# Interface Notes on an Antibody Fv Against a YlxR Family Protein

## The covered surface and the starting pair

The binder covers a largely helical face of its target, the YlxR family protein from a Chloroflexota bacterium, of which the sequence shown may be one domain. The binder is an antibody Fv, made of one heavy and one light variable domain. Structures and effects alike come from a structure prediction model; none has been measured.

Target sequence: MNTRRRHVPQRSCIACKAKTAKRDLLRIVAKPDDGIAFDSGGKLSGRGAYLCVECAVKPLNIRKGRLEHTLRTKIADEEWQAVTAELIDYTAALSQVHTV

Starting design: VH: QVQLQQSGAELVKPGASVKLSCKASGYTFTKYNMNWVRQRPEQGLEWIGWIDPKSGITQYNEKFKGKATLTTDTSSSTAYMQLSRLTSEDSAVYFCARNFGGLSMDYWGQGTLVTVSA VL: DIVMTQSPATLSVTPGDRVSLSCRASQSVDVYLHWYQQKSHESPRLLIKYIWTRMSGIPSRFSGSGSGSDFTLSINSVEPEDVGVYYCQNAFNNIMTFGAGTKLELK

Computed backbone of the complex, before any changes:
């Protein structure tokens, strides 16, 4: 008998390059007007980049230039700083307790 | 409003034990770790350890292993620290503080003074 | 173990001064560096988390900077109410350590 697997969209983490299910990744999006945002709901329009949780909680290991290249936009330091705080706090809320 | 209410001052003799309490209100107790921090007179802050109220998992500063024991009672939203074999070097103010992600301690109790005196 | 070194130990200032408080970690702590203020007879208060992120209600005259192991808390125009002791805190790898603190006092 035929067996079929459902297709699960996969993306690569921009930091560690591991492929995993898109739903398990954190999305950063380039906004149409300016800057970047953390897209927790997956609904914002724009070019996206994806991070796994393990990489998202160690932001200094993420190359800002690679993110800029993927998103086709310049990222101000203040924007990156705000997104890193959001990512860390979001992952802690999902797990109730987050330790590094 | 998040509030951490600590138990009152303790005057104890050397060699005794004491159990301090920290009652939490205004948030979901099991979502945040509870930390304990010591401040001896005229000195800085020393982290003692944290406890995860949901799992009971703890992490201690090595300096305080065997001295401090952290527990919680989730039904009363209360964290406890027992200090054993007290000496005069344990005389200090002891704070409880909750942390969120990244181990930042965003709310602190008012502190409990412990005085160890013969 | 990560050692946190704060300097100077004491800083005497006049209201309106721009000041910088130094904190150095013995190894990288990524962004897991937090700053606290403790006023006399009070509990510590979290000022800044993750090197740069001001907590709600903290005046904009406070800012944090640094990267990995070398950090600065800046106050761009000191107010008399800013008197107190400032602590940096490492939180990397589930280990918490505080610096010895910098006491900010009025001349």
């Amino acid at each position: 008998m035929n067996t079929r697997r459902r297709h699960v969209p996969q993306r690569s983490c921009i930091a560690c390059k591991a492929k995993t299910a898109k739903r398990d990744l954190l999305r950063i999006v380039a906004k149409p007007d300016d800057g970047i945002a953390f897209d927790s709901g997956g609904k914002l329009s724009g070019r996206g980049a994806y991070l796994c949780v393990e990489c998202a909680v160690k932001p200094l290991n993420i190359r800002k230039g690679r993110l800029e290249h993927t998103l086709r936009t310049k990222i101000a330091d203040e924007e990156w700083q705000a997104v890193t705080a959001e990512l860390i706090d979001y992952t802690a809320a999902l797990s109730q307790v987050h330790t590094v | 409003q998040v509030q951490l209410q600590q138990s009152g001052a303790e005057l104890v003799k050397p060699g005794a034990s004491v159990k301090l309490s920290c009652k939490a209100s205004g948030y979901t107790f099991t979502k945040y770790n509870m930390n304990w921090v010591r401040q001896r007179p005229e000195q800085g802050l020393e982290w003692i350890g944290w406890i995860d109220p949901k799992s009971g998992i703890t992490q201690y500063n090595e300096k305080f292993k065997g001295k401090a024991t952290l527990t919680t009672d989730t039904s009363s939203s209360t964290a406890y620290m027992q200090l054993s074999r007290l000496t005069s070097e344990d005389s200090a103010v002891y704070f409880c503080a909750r942390n969120f992600g990244g181990l930042s301690m965003d709310y602190w109790g008012q502190g409990t003074l412990v005085t160890v005196s013969a | 173990d990560i050692v946190m070194t704060q300097s100077p130990a004491t800083l005497s200032v006049t209201p309106g001064d721009r000041v910088s408080l130094s904190c150095r970690a013995s190894q990288s702590v990524d962004v897991y560096l937090h700053w606290y203020q403790q006023k006399s007879h009070e509990s510590p208060r979290l000022l800044i988390k993750y090197i740069w992120t001001r907590m709600s209600g903290i005046p904009s005259r406070f800012s944090g900077s640094g990267s990995g192991s070398d950090f600065t808390l800046s106050i761009n125009s000191v107010e008399p109410e800013d008197v107190g002791v400032y602590y940096c805190q490492n939180a990397f790898n589930n280990i918490m350590t505080f610096g010895a603190g910098t006491k900010l006092e009025l001349k």

Residues are numbered sequentially along each chain shown. The covered face has three parts: a short stretch from target V57 to N61, a helix carrying Q81, T84, A85, I88, D89 and A92, and the chain's end from Q96 to V100. It is mostly nonpolar, with a basic residue at K58 and an acidic one at D89. In the starting model, the light chain's first loop lies over V57 to L60 and its second loop over the helix, where framework K49 forms a salt bridge with D89. The heavy chain covers A92 and the chain's end.

## The light first loop near target K58 and L60

Trial 1 combines four swaps: heavy Y to H at position 32, and light D to G at 30, F to L at 92 and N to M at 94. The set is predicted to be severely damaging, and the starting design remains the best so far. Originally, light D30 lies against target K58 and L60, and its side chain hydrogen-bonds to the backbone of L60. Heavy Y32 and light N94 make only glancing contacts, and light F92 makes none that lasts. The variant has no reliable modelled placement. Glycine lacks the acidic side chain that suits K58, which may contribute.

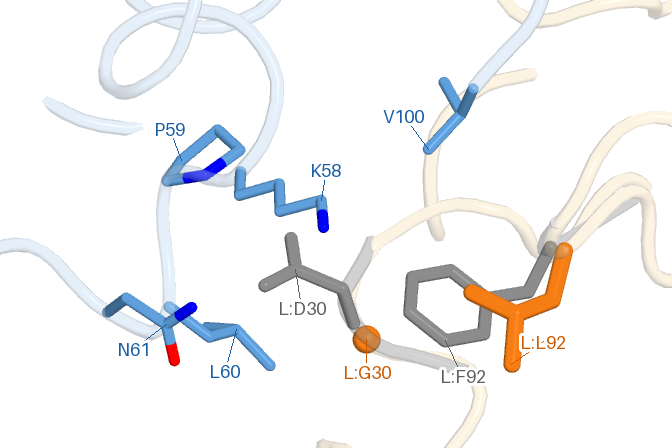
Light D to G at position 30 and F to L at 92, laid onto the earlier design's pose near target K58, P59, L60, N61 and V100, with old side chains gray, new ones orange and target residues blue. In every panel, a dashed line is a polar contact in that particular model; a bond that most other predictions lack is treated as absent in the text.

Trial 2 brings heavy F to T at position 100 and G to Y at 101, with light D to M at 30 and N to Q at 94. It ranks far worse, so the starting design stays in place. Heavy F100, in the third loop, had rested against target A92 and A93, while light D30 held K58 and L60. No dependable pose replaces these contacts. Methionine is uncharged, so a lost attraction to K58 is one plausible factor among four changes.

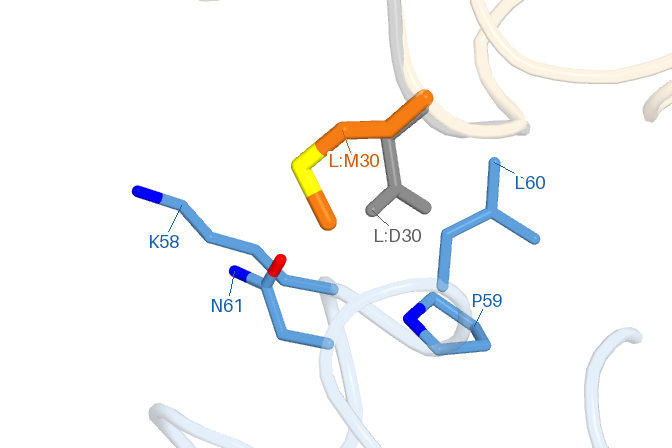
Light D to M at position 30, laid onto the earlier design's pose, with target K58, P59, L60 and N61.

## Second-loop and third-loop contacts along the target helix

Trial 3 makes heavy N to H at position 33 and L to Y at 103, plus light Y to R at 50 and F to L at 92. Predicted affinity decreases sharply, and the best design so far is unchanged. Light Y50, in the second loop, had covered target A85 and I88 and hydrogen-bonded to D89; heavy N33 had touched V97. The model cannot place the variant with confidence. Arginine could attract D89, but its charge probably fits poorly beside A85 and I88.

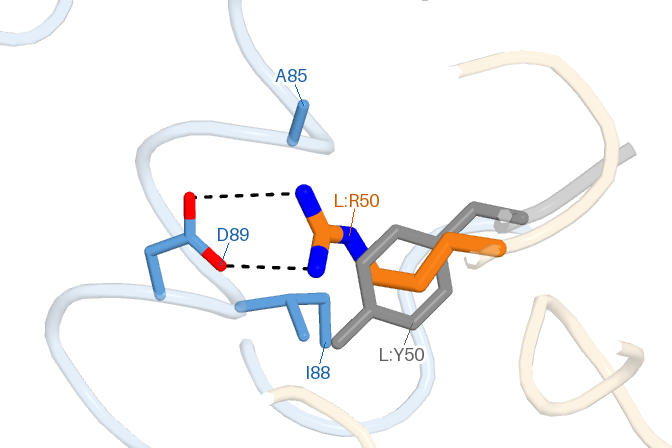
Light Y to R at position 50, with target A85, I88 and D89.

Trial 4 changes heavy N to V at position 33 and K to L at 54, and light V to I at 31 and Y to I at 32. The combination is predicted to destabilize the complex strongly, and the starting design is kept. Light V31 had sat against target P59 and L60. Light Y32 had lain on V57 and I88, its side chain hydrogen-bonding to the backbone of V57. Isoleucine at 32 is nonpolar and cannot make that bond, a likely though not isolated cost.

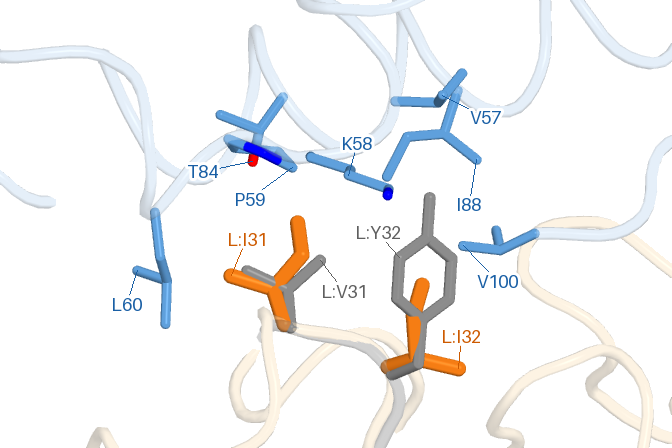
Light V to I at position 31 and Y to I at 32, laid onto the earlier design's pose, with target V57, K58, P59, L60, T84, I88 and V100.

Trial 5 pairs two heavy swaps, D to E at position 52 in the second loop and F to Y at 100 in the third. The pair is predicted to be advantageous and becomes the best design so far. Residue 100 trades its contact with target A92 and A93 for a light touch on D89, and residue 52 loses a slight contact with V97. Tyrosine's polar hydroxyl may suit the acidic D89 better than phenylalanine does, but the contacts explain the gain only in part.

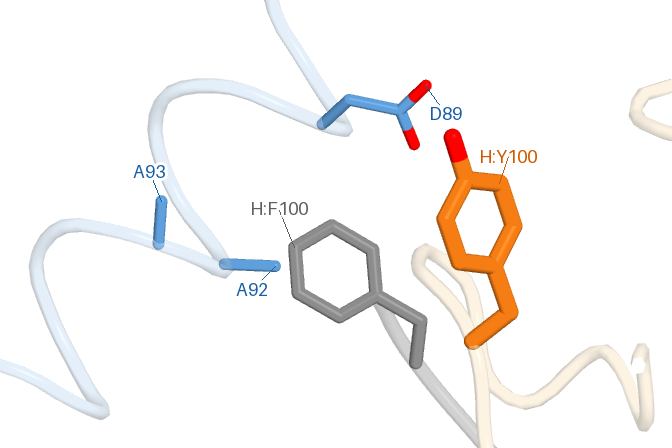
Heavy F to Y at position 100, with target D89, A92 and A93.

## Light first-loop contacts with target V57 and I88

Trial 6 applies heavy K to R at position 31, with light D to E at 30, Y to L at 32 and Y to R at 50. It underperforms heavily in silico, leaving trial 5's design as the best. In that design, the backbone of heavy K31 hydrogen-bonds to target Q96, light Y32 covers V57 and I88, and light Y50 covers A85, I88 and D89. The variant yields no trustworthy pose. Losing both tyrosines removes aromatic surface and hydroxyls together, which probably hurts.

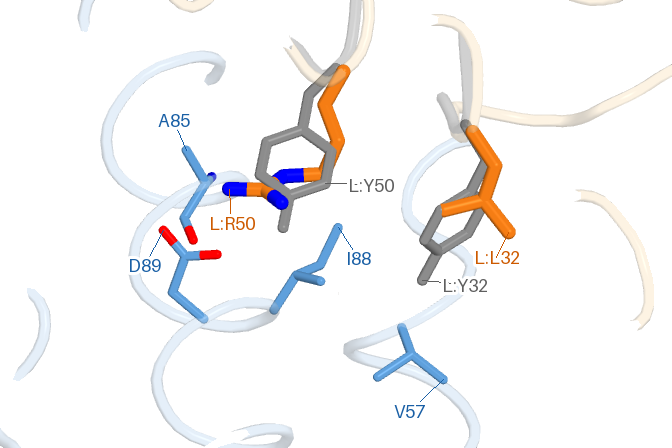
Light Y to L at position 32 and Y to R at 50, laid onto the earlier design's pose, with target V57, A85, I88 and D89.

Trial 7 introduces heavy K to A at position 31 and K to R at 54, with light D to E at 30 and Y to G at 32. The result ranks far worse, and trial 5's design still leads. Here the binder is modelled in a different pose. Heavy R54 lies against target D33 and D34, hydrogen-bonds to the backbone of D34 and forms a salt bridge with E79, while light G32 has no lasting contact. Arginine's attraction to acidic residues may favor this other site, but it does not make up for what is lost.

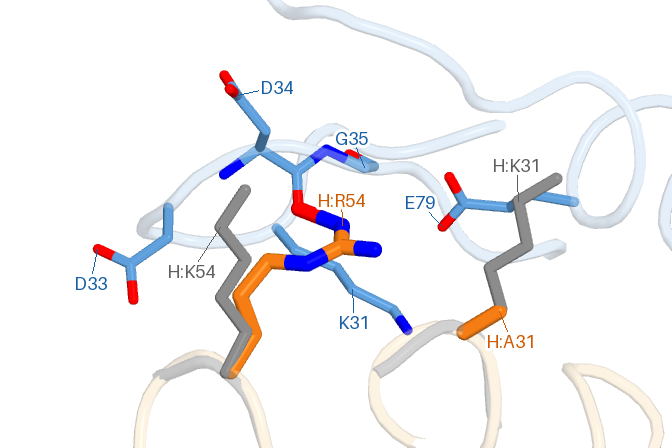
Heavy K to A at position 31 and K to R at 54, with the old binder laid onto the new pose, near target K31, D33, D34, G35 and E79.

Trial 8 alters only the light chain: D to I at position 30, V to F at 31, Y to V at 32 and W to H at 52. The complex is predicted to be strongly destabilized, and the best design so far does not change. Before the swaps, D30 meets target K58 and L60, V31 meets P59 and L60, Y32 meets V57 and I88, and W52 covers Q81 and T84. Afterwards no placement is reliable. Valine at 32 cannot hydrogen-bond through its side chain, which may be part of the loss.

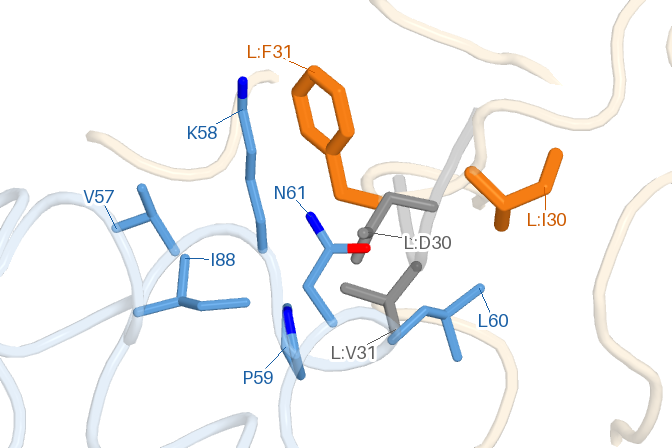
Light D to I at position 30 and V to F at 31, laid onto the earlier design's pose, with target V57, K58, P59, L60, N61 and I88.

## The two third loops at target I88 and K58

Trial 9 joins heavy K to G at position 54 with light F to Y at 92. The pair is predicted to be tolerated, with essentially no change, so trial 5's design is retained. Heavy residue 54 makes no stable contact before or after, and light Y92 gains only a glancing touch on target K58. So little contact changes that a neutral result is unsurprising.

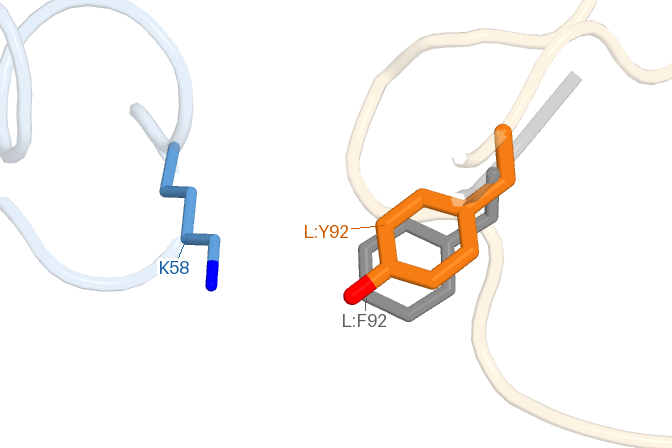
Light F to Y at position 92, with target K58.

Trial 10 includes heavy S to N at position 55 and G to P at 102, along with light F to Y at 92 and I to V at 95. It outperforms its parent in silico and becomes the best design so far. Heavy residue 102 goes from grazing target I88 to resting firmly against it, and light Y92 lightly meets K58. The other two positions stay clear of the target. Proline offers nonpolar surface that glycine lacks, a plausible benefit beside I88, though no variant isolates it.

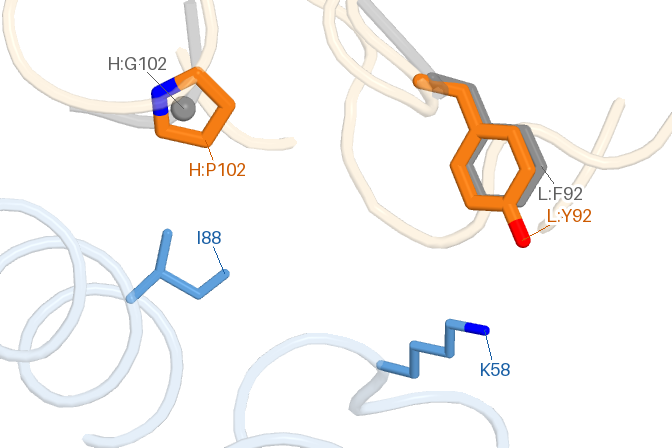
Heavy G to P at position 102 and light F to Y at 92, with target K58 and I88.

## Light K49 and Y50 at target D89

Trial 11 carries heavy Y to G at position 100, and light D to S at 30, Y to W at 50 and Y to F at 92. Predicted affinity decreases greatly, and trial 10's design remains the best. Heavy Y100 had contacted target A93, light D30 had held K58 and L60, and light Y50 had covered A85, I88 and D89 with a hydrogen bond to D89. None of this survives in a confident model. Tryptophan is aromatic but bulkier than tyrosine, so it may not fit the same space.

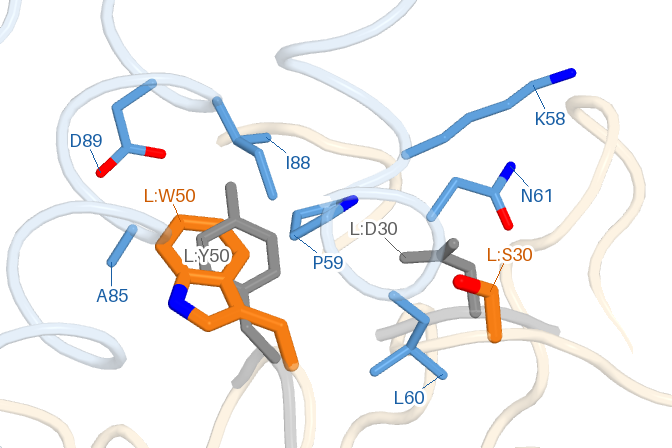
Light D to S at position 30 and Y to W at 50, laid onto the earlier design's pose, with target K58, P59, L60, N61, A85, I88 and D89.

Trial 12 makes two neighboring light swaps, K to G at position 49 and Y to N at 50. Together they are predicted to be severely damaging, and the best design so far stands. K49 had formed a salt bridge with target D89, while Y50 had hydrogen-bonded to D89 and covered A85 and I88. The model finds no secure pose without them. Removing the positive charge facing D89 is a likely cost, though the two swaps cannot be separated.

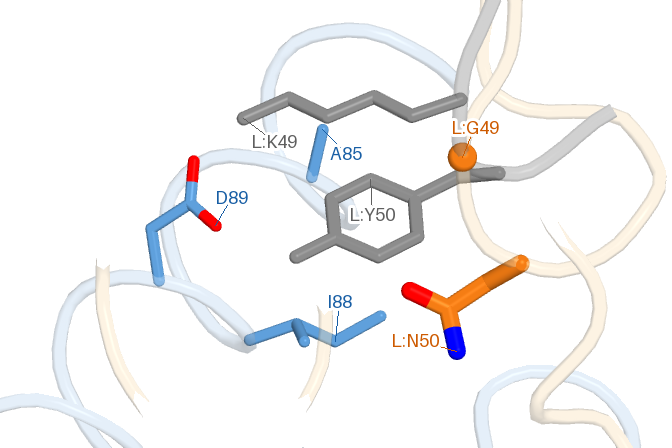
Light K to G at position 49 and Y to N at 50, with target A85, I88 and D89.

Trial 13 places four swaps in the light chain: V to Y at position 31, Y to H at 32, K to N at 49 and Y to R at 50. The variant ranks far worse, and trial 10's design is kept. The originals together span target V57, P59, L60, A85, I88 and D89, and the modelled pose is no longer credible. Arginine at 50 brings back a positive charge near D89 yet does not rescue the set, perhaps because it lacks tyrosine's aromatic surface.

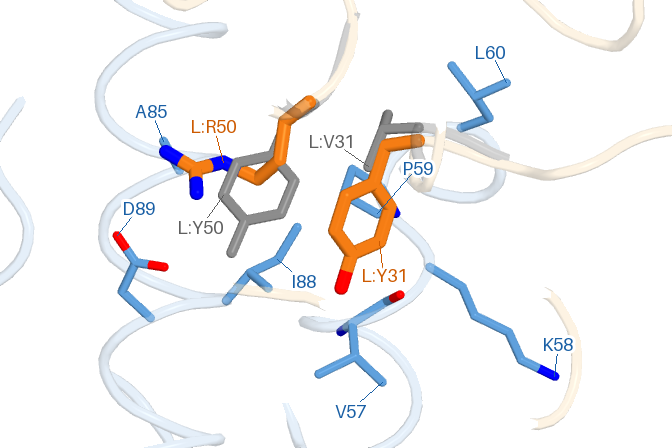
Light V to Y at position 31 and Y to R at 50, laid onto the earlier design's pose, with target V57, K58, P59, L60, A85, I88 and D89.

Trial 14 has heavy K to Q at position 54, with light Y to F at 32, K to S at 49 and T to P at 53. The complex is predicted to be badly destabilized, so the best design so far is unaltered. Light Y32 had bonded to the backbone of target V57, K49 had paired with D89, and T53 had touched A85; heavy K54 had only brushed Q96. No firm placement remains. Phenylalanine keeps the ring but lacks the hydroxyl, and serine lacks the charge, so either loss could matter.

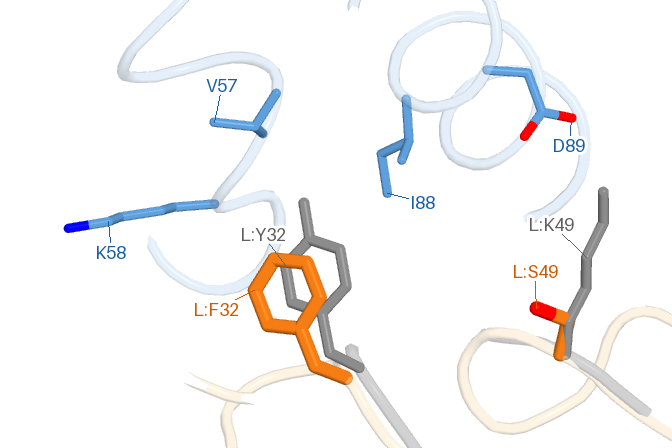
Light Y to F at position 32 and K to S at 49, laid onto the earlier design's pose, with target V57, K58, I88 and D89.

## The light second loop at target L60, and positions behind the contacts

Trial 15 sets heavy Y to H at position 32 and N to Q at 99 beside light I to M at 51 and M to S at 96. The set is predicted to stabilize the complex and becomes the best design so far. Light M51 now rests on target L60, as does its neighbor W52. In exchange, heavy Y100 gives up A93 and light D30 its hydrogen bond to L60. The other three swapped positions have no lasting contact. Methionine's long nonpolar side chain plausibly suits L60.

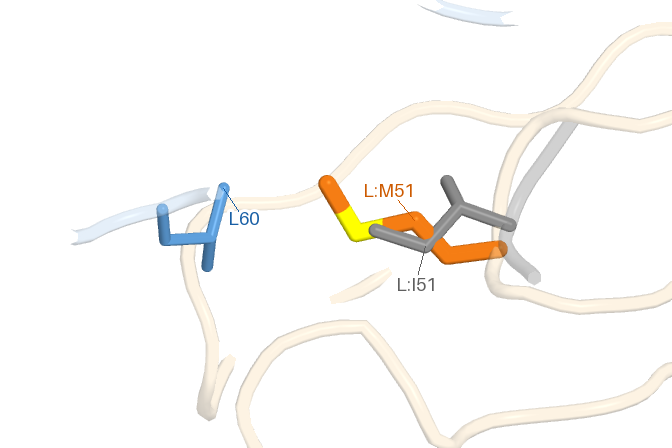
Light I to M at position 51, with target L60.

Trial 16 tests heavy M to L at position 105 with light L to V at 33. The predicted effect is negligible, and trial 15's design stays the best. Neither residue has a stable contact with the target before or after. Both swaps exchange one nonpolar side chain for another, which probably explains the tolerance.

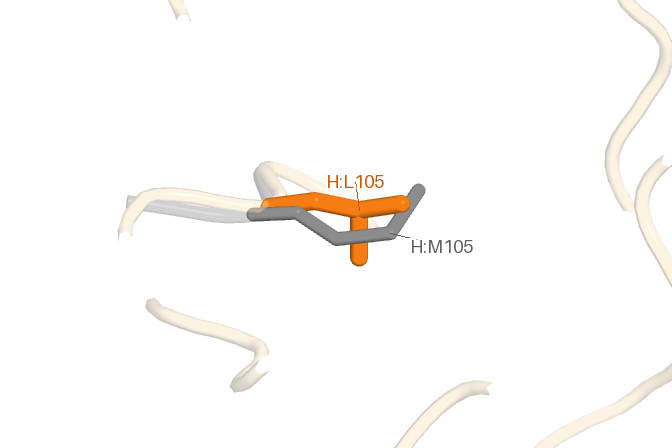
Heavy M to L at position 105, with no target residue close enough to be drawn.

Trial 17 uses heavy K to G at position 54 and Q to E at 99, with light M to I at 51 and Y to L at 92. It ranks worse, though not drastically, and the best design so far is retained. Heavy K54 loses target V100, light M51 and W52 both lose L60, and W52 also loses T84. New contacts appear: heavy E99 hydrogen-bonds to Q96, N33 meets Q96 and P102 meets A92. The lost nonpolar contact at L60 may outweigh them.

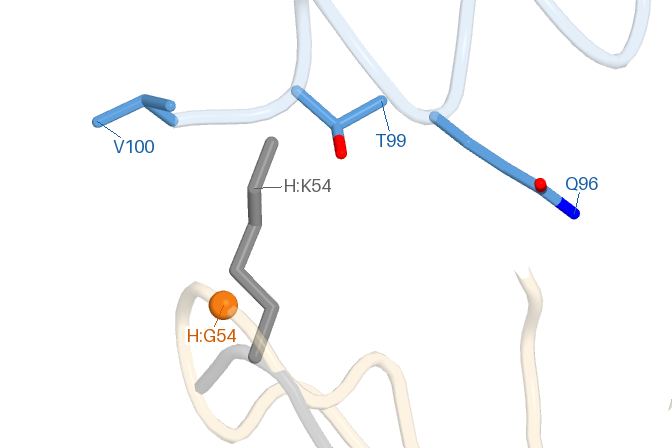
Heavy K to G at position 54, with target Q96, T99 and V100.

Trial 18 couples heavy M to L at position 105 with light V to I at 29. Predicted affinity is practically unchanged, and trial 15's design is not displaced. Neither position has a steady contact with the target, though heavy P102 gains one with A92. Like-for-like nonpolar swaps away from the target seem to cost little.

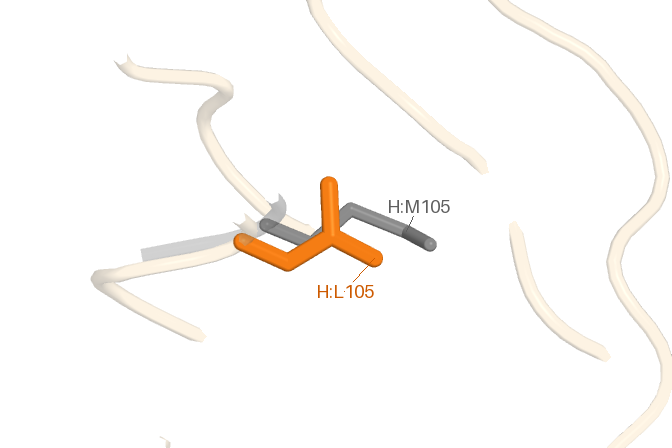
Heavy M to L at position 105, with no target residue close enough to be drawn.

The best design overall is therefore that of trial 15, predicted to be far better than the start, with a confident modelled interface.

Final design: VH: QVQLQQSGAELVKPGASVKLSCKASGYTFTKHNMNWVRQRPEQGLEWIGWIEPKNGITQYNEKFKGKATLTTDTSSSTAYMQLSRLTSEDSAVYFCARQYGPLSMDYWGQGTLVTVSA VL: DIVMTQSPATLSVTPGDRVSLSCRASQSVDVYLHWYQQKSHESPRLLIKYMWTRMSGIPSRFSGSGSGSDFTLSINSVEPEDVGVYYCQNAYNNVSTFGAGTKLELK

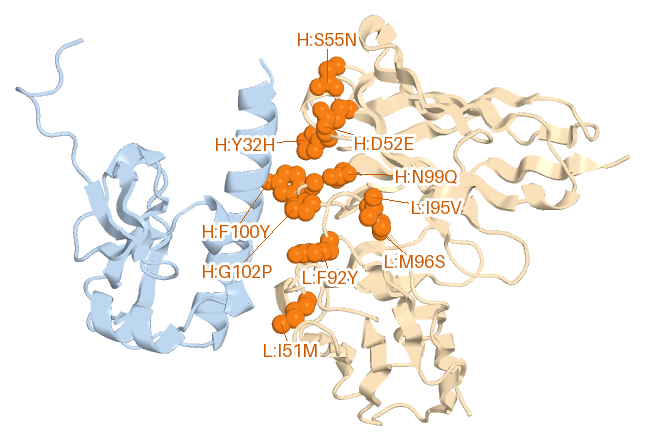
The whole final complex, with the target pale blue, the binder pale orange and the side chains that differ from the start as orange spheres.

## What this target wants from a binder

The predictions favor a light chain that carries most of the interface. At light 32 and 50 they favor tyrosine, which combines an aromatic face for V57, A85 and I88 with a hydroxyl for hydrogen bonding; every replacement tried at either position fell in a much worse set. Light 49 appears to need a positive charge facing D89, and light 30 an acid of aspartate's size near K58, since even glutamate appeared only in failing sets. Valine at light 31 is best left alone. These losses always came in company, so no single position is proven decisive.

Near L60, a long nonpolar side chain at light 51 looks useful: methionine arrived with a gain and left with a loss, though never alone. Light W52 is worth keeping beside it. On the heavy chain, tyrosine at 100 and proline at 102 are favored for the helix around I88 and D89, again with other swaps present. Heavy 54 is less clear, as glycine was neutral in one setting and part of a loss in another.

The predictions advise against removing the light-chain tyrosines, neutralizing K49 or changing several contact residues at once. Conservative nonpolar swaps away from the target, as at heavy 105, are the safer place for variation.